The surface this nanobody covered ran from a helix bearing two phenylalanines, across exposed beta strands, to a loop with a leucine and a lysine side by side. It belonged to a ferrous iron transporter FeoA-like domain-containing protein from Campylobacterota. All structures and binding effects here were computed, and none was tested by experiment.

The target sequence was: MKITETKIGENYTVVKLHTQGSLRQRFISFGILKGVTIRYMGRTSLKGTYEIRVGKMSIALREQEANKIEVKKYEND

The starting nanobody was: EVQLVESGGGLVQPGGSLRLSCAASGFTISTDDMAWFRQAPGKEREFVAESDPDGNTDYGASVVGRFTMSRDDSKNTVYLQMNSLRAEDTAVYYCAALIDASDGIYRLYWGQGTLVTVSS

Computed backbone of the complex, before any changes:
């Protein structure tokens, strides 16, 4: 599912980044890569962006960029 | 390192006024979106005001006409002038900066907040 379809504040695991090139490298530099836990924090109302939290860091993504992050619900195996 | 430090919160009576400040360091506010948010106990964070680099401002519906956001680039500081305060304005007020990371991704920074209490 897309990160923006998740429940706000809950942990989800990144399963795929639908990006290539410099945008992919940027996501990785913020710690967004397969297997990492991230949280959707809701819309910011700023420039139409969506807040994503990775560890202690917040980033804001427009819808097109946010839709490139595919996640699954965090599960105890 | 980017830091946002809010100040100016306190106790004020209904109908009163208060001016909040947010001092920025580690970046220059003149090129970035700056904003104020607030969060009351047990409630979700609420948008209060935004000022963009082009001089446009925008306000939350609950505060429009009562609050005014401004910038002082020489002090690298933004302000929120709050007039006609009401009990429902009681909250922790947060400064935020949306800093362009050159790929269409933004870093979002939050201050630690300053408490505003509106009470008789």
């Amino acid at each position: 599912m897309k990160i923006t379809e998740t429940k706000i504040g809950e942990n989800y695991t990144v399963v795929k980044l639908h990006t290539q090139g410099s945008l992919r490298q940027r996501f990785i530099s913020f710690g967004i890569l397969k297997g990492v836990t991230i949280r959707y924090m809701g819309r910011t109302s700023l420039k139409g962006t969506y807040e994503i939290r990775v560890g202690k860091m917040s980033i804001a993504l427009r819808e097109q960029e946010a839709n490139k992050i595919e996640v699954k619900k965090y599960e105890n195996d | 390192e980017v830091q946002l430090v809010e100040s100016g919160g306190g106790l004020v009576q209904p109908g009163g006024s208060l001016r909040l400040s947010c001092a920025a360091s580690g970046f220059t506010i003149s090129t970035d979106d700056m904003a104020w948010f607030r969060q009351a106990p047990g409630k979700e964070r609420e948008f209060v005001a935004e000022s963009d680099p082009d001089g446009n401002t925008d306000y939350g519906a609950s505060v429009v006409g009562r609050f005014t956001m401004s910038r002082d680039d020489s002090k690298n500081t933004v302000y929120l002038q709050m007039n006609s305060l009401r009990a429902e304005d009681t909250a922790v007020y947060y400064c935020a900066a949306l800093i362009d990371a050159s790929d269409g991704i933004y870093r979002l920074y939050w201050g630690q907040g300053t408490l505003v209490t509106v009470s008789s």

Numbering ran sequentially along each chain, without an antibody scheme. The binder's CDR3 lay along the target's strand from Ser58 to Ala60 and reached the helix, while its framework and other CDRs gathered around target Leu46 and Lys47. Every replacement was made in the binder, on the current lead.

We began with tyrosine 106 to phenylalanine, which, per the model, probably impaired recognition of the target. The ring still lay against target Lys47, Thr49 and Ala60, and the backbone bond to Ala60 survived. The hydrogen bond to target Arg62 vanished with the hydroxyl, the likely cost.

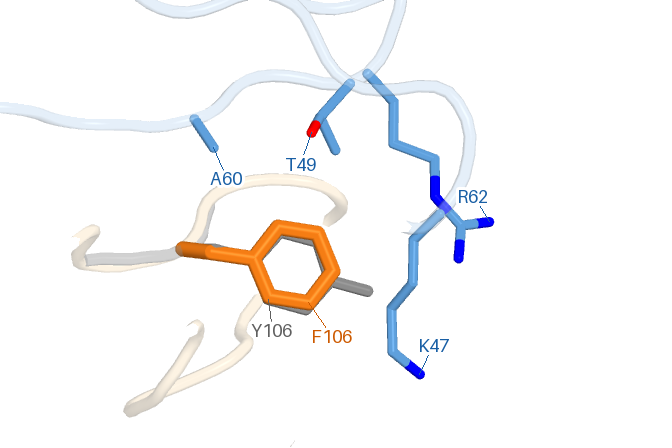
Tyrosine 106 to phenylalanine near target Lys47, Thr49, Ala60 and Arg62, with the old side chain gray, the new one orange and target residues blue. Here and below, any dashes link polar atoms that lie close in one sampled model; a bond that most other predictions lack is treated as absent in the text.

Once aspartate 33 to leucine, serine 102 to glycine and isoleucine 105 to phenylalanine were made together, the predicted grip tightened. Leu33 gave up a salt bridge to target Lys47 but nestled against both it and Leu46. Phe105 kept the contacts with target Leu23, Phe27, Phe30 and Leu61 and added Arg26 and Glu65, while position 102 still only grazed Arg26. Fuller nonpolar packing was a plausible reason, though no replacement could be credited alone. This became the current lead.

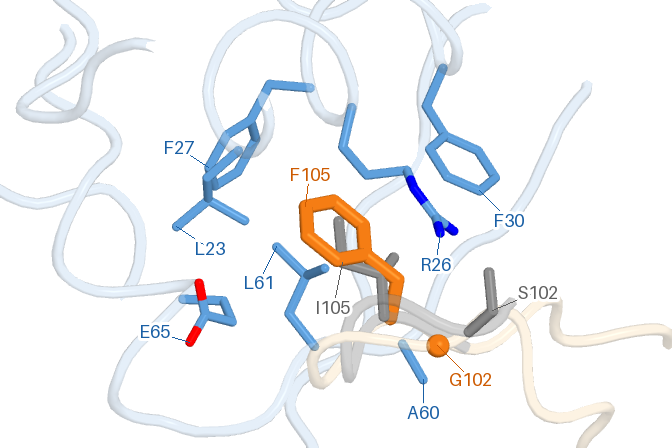
Isoleucine 105 to phenylalanine and serine 102 to glycine, with target Leu23, Arg26, Phe27, Phe30 and Leu61.

When aspartate 58 to lysine was applied in CDR2, predicted binding went up, and the replacement was carried forward. The aspartate had no lasting contact, and the lysine merely brushed target Ser45. Contacts explained little, but reversing the charge may have suited this lysine- and arginine-rich target.

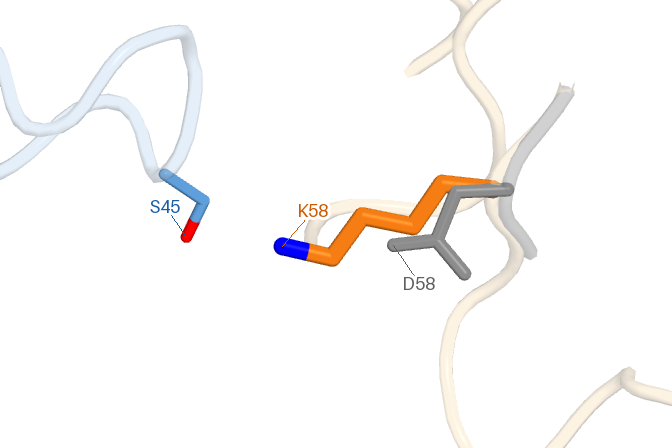
Aspartate 58 to lysine, with target Ser45.

Per the model, leucine 33 to tryptophan probably impaired recognition severely. Tryptophan touched target Lys47 but no longer Leu46, and the binder's Phe47 lost Leu46 too. The large ring seemed to disrupt the cluster around that leucine.

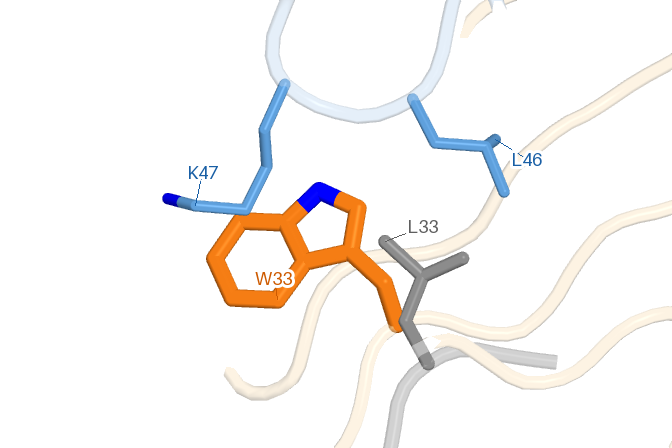
Leucine 33 to tryptophan, with target Leu46 and Lys47.

With leucine 33 to aspartate and leucine 108 to methionine, the binder was expected to hold more loosely than the current lead. Asp33 regained the salt bridge to target Lys47 at the expense of nonpolar contact with it and Leu46. Met108 kept leucine's contacts with target Glu51 and Ser58 and added Thr44. Either replacement could have been responsible.

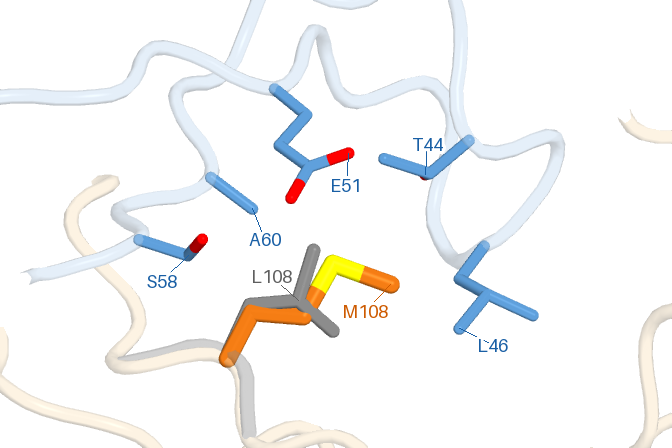
Leucine 108 to methionine, with target Thr44, Glu51 and Ser58.

Applying glycine 104 to threonine and leucine 108 to histidine sent predicted binding far down. The model could not place this variant reliably, so its contacts were unknown. Both positions had made backbone hydrogen bonds, to target Arg62 and Ser58 respectively, and disturbing either might have unseated CDR3.

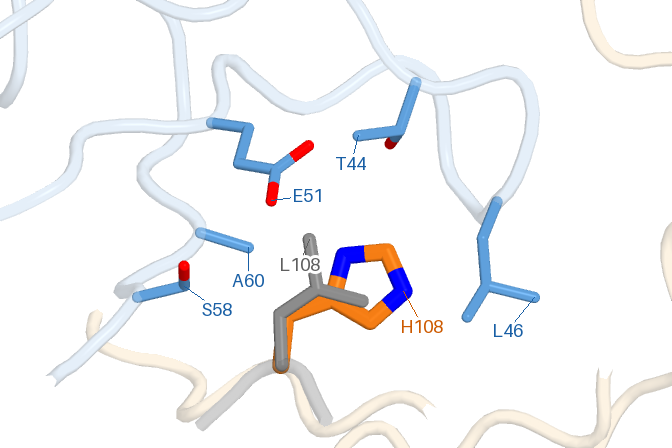
Leucine 108 to histidine, with target Thr44, Leu46, Glu51, Ser58 and Ala60.

In the model, glutamate 50 to aspartate with tyrosine 106 to histidine probably weakened recognition. Asp50 still touched target Leu46. His106 held on to target Ala60 but lost Lys47, Thr49 and the bond to Arg62, making the smaller ring the likelier culprit.

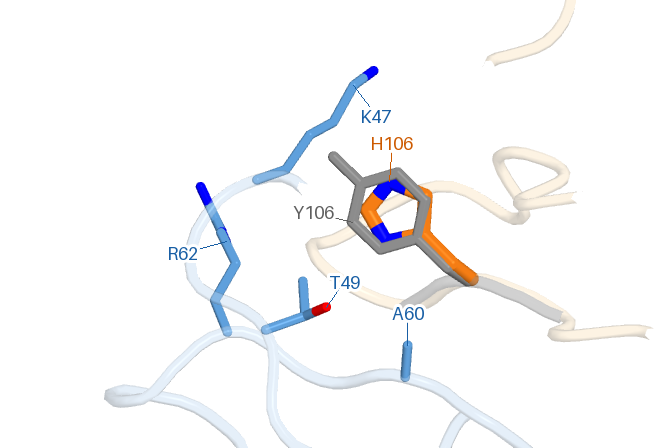
Tyrosine 106 to histidine, with target Lys47, Thr49, Ala60 and Arg62.

Once leucine 108 to valine was made on its own, the predicted grip became far looser. The backbone bond to target Ser58 remained, but the side chain left Glu51 and lay against Ser58, Ile59 and Ala60. Valine is shorter and branches closer to the backbone, so leucine's reach and shape apparently mattered more than greasiness alone.

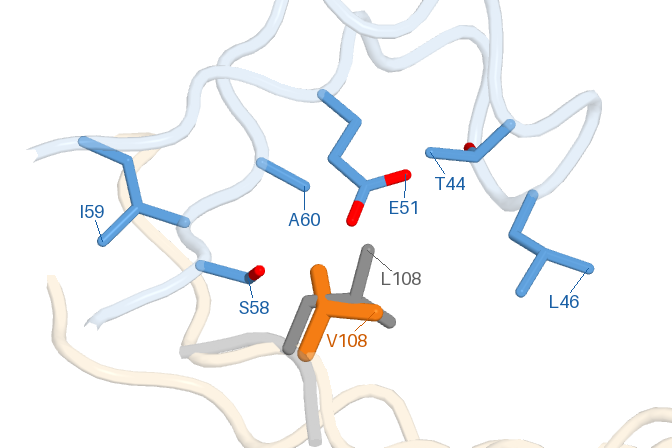
Leucine 108 to valine, with target Glu51, Ser58, Ile59 and Ala60.

When phenylalanine 105 to tryptophan, tyrosine 106 to phenylalanine and leucine 108 to phenylalanine were combined, computed binding fell steeply. No dependable arrangement of the complex emerged. Larger rings at 105 and 108 may have crowded the target's helix and strand, but the replacements could not be separated.

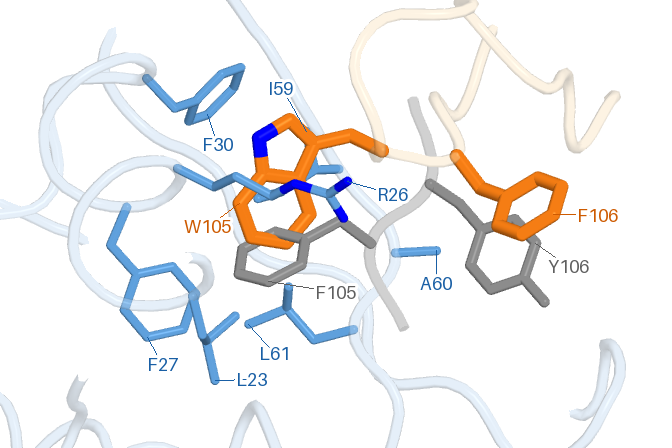
Phenylalanine 105 to tryptophan and tyrosine 106 to phenylalanine, with target Leu23, Phe27, Phe30, Ala60 and Leu61.

Per the model, aspartate 103 to asparagine with tyrosine 106 to asparagine probably damaged recognition badly. Position 103, formerly at the fringe, now hydrogen-bonded to target Arg26 and Ser29 and touched Phe30. Asn106, however, kept only its backbone bond to target Ala60. Binder Leu98, Ala101 and Gly104 also lost their links to target Leu46, Arg26 and Arg62 respectively, suggesting that the loop had shifted.

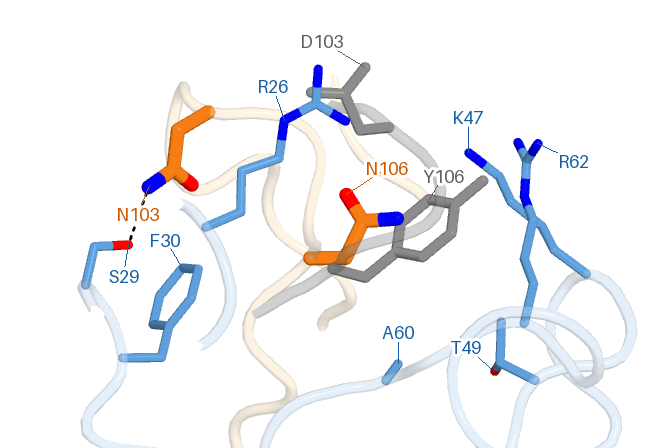
Aspartate 103 and tyrosine 106 each to asparagine, with target Arg26, Ser29, Phe30, Ala60 and Arg62.

After leucine 33 to glutamate, aspartate 103 to glutamate and phenylalanine 105 to isoleucine, the predicted grip roughly matched that of the current lead, which stayed. Glu33 traded target Leu46 for a salt bridge to Lys47. Glu103 settled against target Ser22, Leu23 and Arg26, hydrogen-bonding to the serine, and Ile105 stayed in the hydrophobic patch, exchanging target Glu65 for Ile59. Gains and losses may have cancelled.

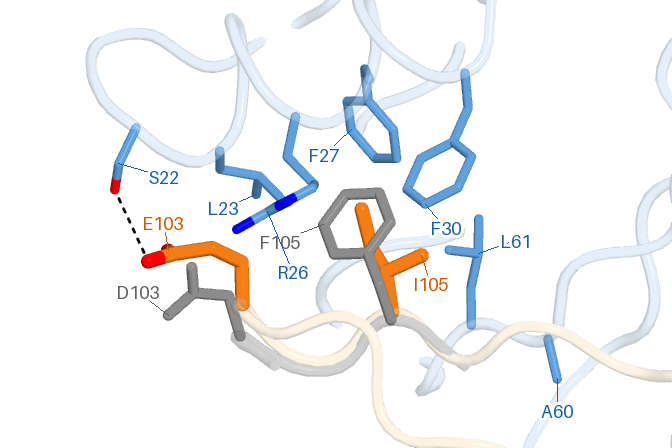
Phenylalanine 105 to isoleucine and aspartate 103 to glutamate, with target Ser22, Leu23, Arg26, Phe27 and Phe30.

With leucine 33 to tryptophan and alanine 101 to glutamate applied, predicted binding dropped sharply. Glu101 kept the backbone bond to target Arg26 and added contact with Phe30. Trp33 again missed target Leu46, and its earlier showing alone suggested it could account for the loss.

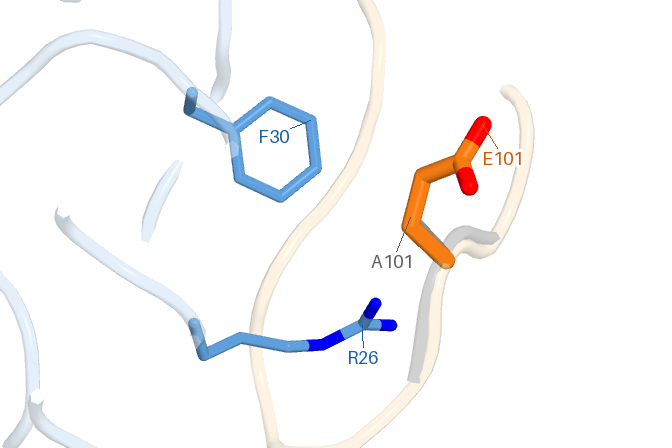
Alanine 101 to glutamate, with target Arg26 and Phe30.

According to the model, isoleucine 99 to valine probably left recognition intact. Neither side chain in this CDR3 position engaged the target consistently, so trimming a carbon presumably mattered little. The current lead kept isoleucine.

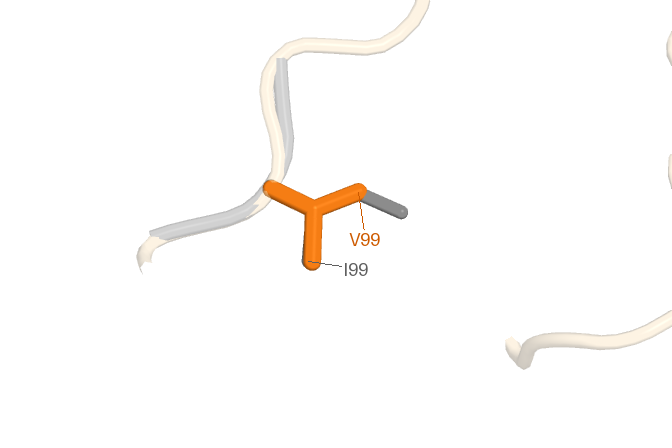
Isoleucine 99 to valine, with no target residue near enough to draw.

Once lysine 58 to tyrosine and leucine 108 to tyrosine were made, the expected hold was much weaker, and the binder's placement was uncertain. The variant surrendered the previously favored lysine and put a bulky ring where leucine had fitted against target Glu51 and Ser58. Either might have hurt.

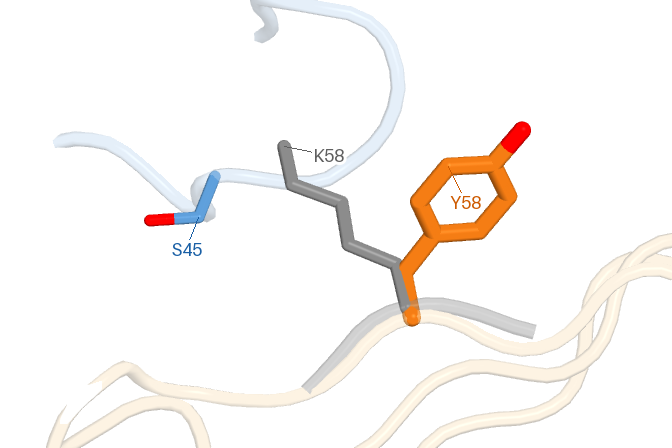
Lysine 58 to tyrosine near target Ser45, with the variant laid onto the earlier design's pose.

When glycine 104 to methionine was applied, predicted binding stayed flat, and glycine was retained. Side-chain contact with target Arg62 replaced the backbone bond to it. Binder Tyr106 also lost its bond to that arginine, and binder Phe47 left target Ser45. The new packing may have offset these losses, so glycine did not seem essential.

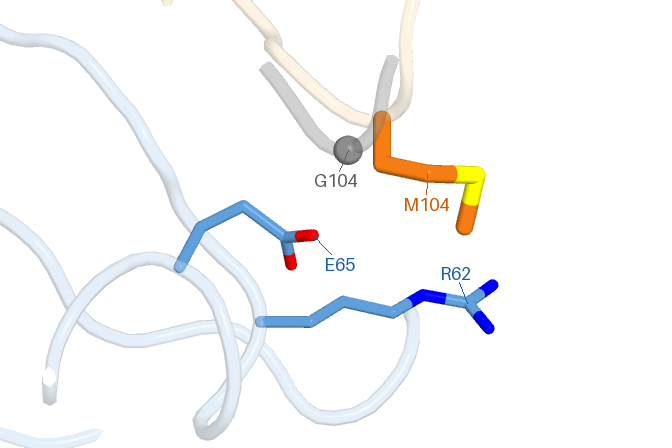
Glycine 104 to methionine, with target Arg62 and Glu65.

Per the model, tyrosine 106 to histidine, this time alone, probably impaired recognition. Histidine added a hydrogen bond to the backbone of target Ala60 but again lost Lys47, Thr49 and Arg62. This supported the idea that tyrosine's longer reach was valuable.

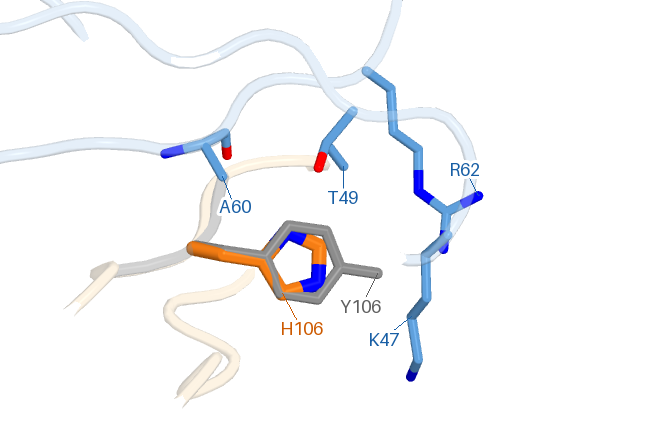
Tyrosine 106 to histidine, with target Lys47, Thr49, Ala60 and Arg62.

With glutamate 50 to leucine, phenylalanine 105 to valine and tyrosine 106 to phenylalanine, the binder was predicted to hold about as tightly as the current lead, and did not displace it. Leu50 still met target Leu46, Val105 lost target Leu23 and Glu65, and both Phe106 and Gly104 lacked bonds to target Arg62. Binder Ala101 and Asp103 gained target Phe30 and Ser22 respectively. Those gains, or a nonpolar neighbor for Leu46, may have compensated.

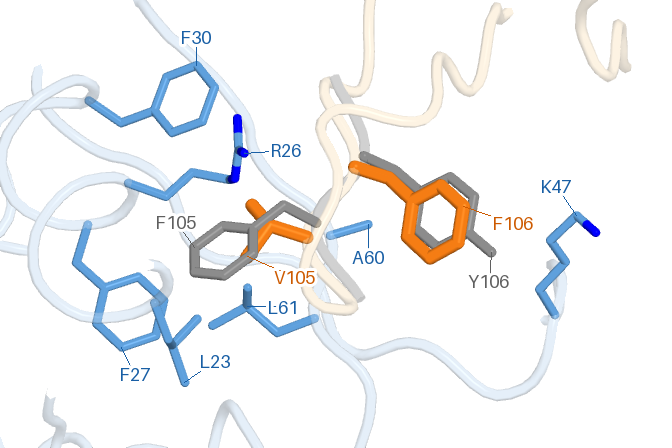
Phenylalanine 105 to valine and tyrosine 106 to phenylalanine, with target Leu23, Phe27, Phe30, Lys47 and Ala60.

When aspartate 32 to histidine and aspartate 103 to glutamate were applied, computed binding rose, and both entered the current lead. Position 32 made no persistent contact before or after. Where Asp103 had only skimmed the target, the longer Glu103 lay against target Arg26 and formed a salt bridge. That was the visible explanation, though removing the negative charge at 32 might also have helped.

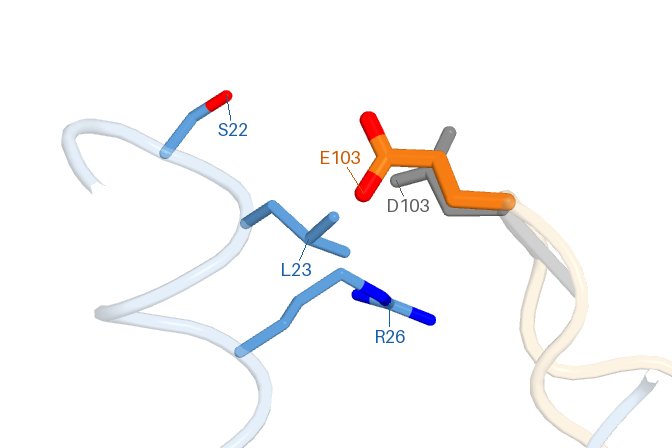
Aspartate 103 to glutamate, with target Ser22, Leu23 and Arg26.

In the model, glycine 104 to tyrosine with leucine 108 to tyrosine probably impaired recognition greatly. No trustworthy binding geometry was found, as in every variant with a ring at 108. Since methionine had been tolerated at 104, suspicion fell on 108, though no ring there was tried alone.

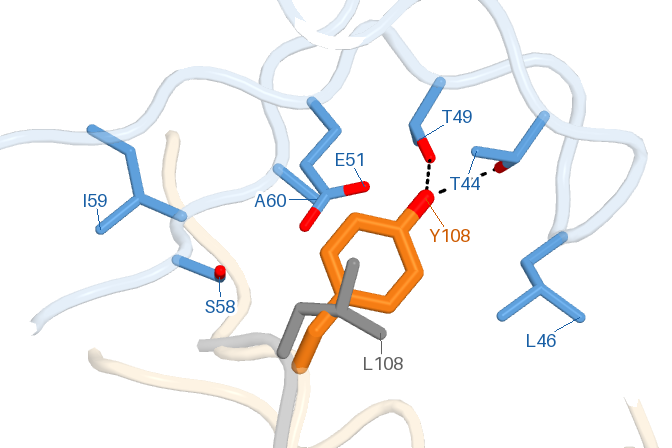
Leucine 108 to tyrosine, with target Thr44, Leu46, Glu51, Ser58 and Ala60.

The best design overall carried His32, Leu33, Lys58, Gly102, Glu103 and Phe105. It was predicted to bind far better than the starting nanobody, with a confidently modeled interface.

Its sequence was: EVQLVESGGGLVQPGGSLRLSCAASGFTISTHLMAWFRQAPGKEREFVAESDPDGNTKYGASVVGRFTMSRDDSKNTVYLQMNSLRAEDTAVYYCAALIDAGEGFYRLYWGQGTLVTVSS

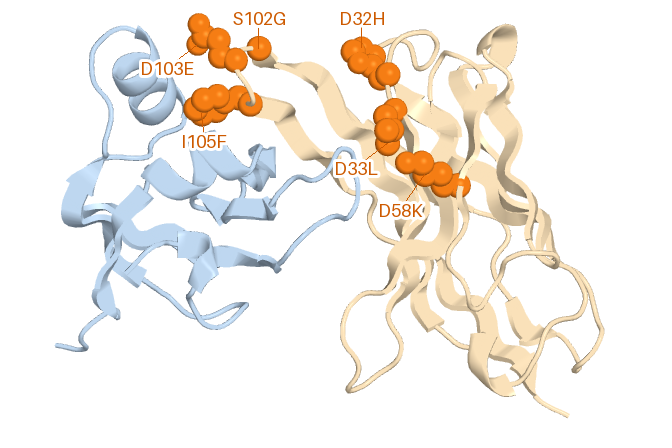
The final complex, with the target pale blue, the binder pale orange and side chains that differ from the start as orange spheres.

So what did this target want? The predictions favored a CDR3 whose backbone bonded to target Ser58, Ala60 and Arg62, with leucine at 108 reaching target Glu51 and tyrosine at 106 spanning target Lys47, Thr49 and Arg62. Position 105 suited a hydrophobic side chain against target Phe27, Phe30 and Leu61, phenylalanine in the best design, though smaller ones were tolerated in combination. The favored designs also had glutamate at 103 beside target Arg26, lysine at 58, and leucine at 33 joining binder Phe37, Phe47 and Leu98 around target Leu46. Framework Arg45 and Trp110, never varied, supplied polar partners for target Glu51.

The predictions argued against tryptophan at 33, small polar side chains at 106, and valine or, less certainly, rings at 108. Above all, they favored side chains sized to their sites, with CDR3 held in place along the target's strand.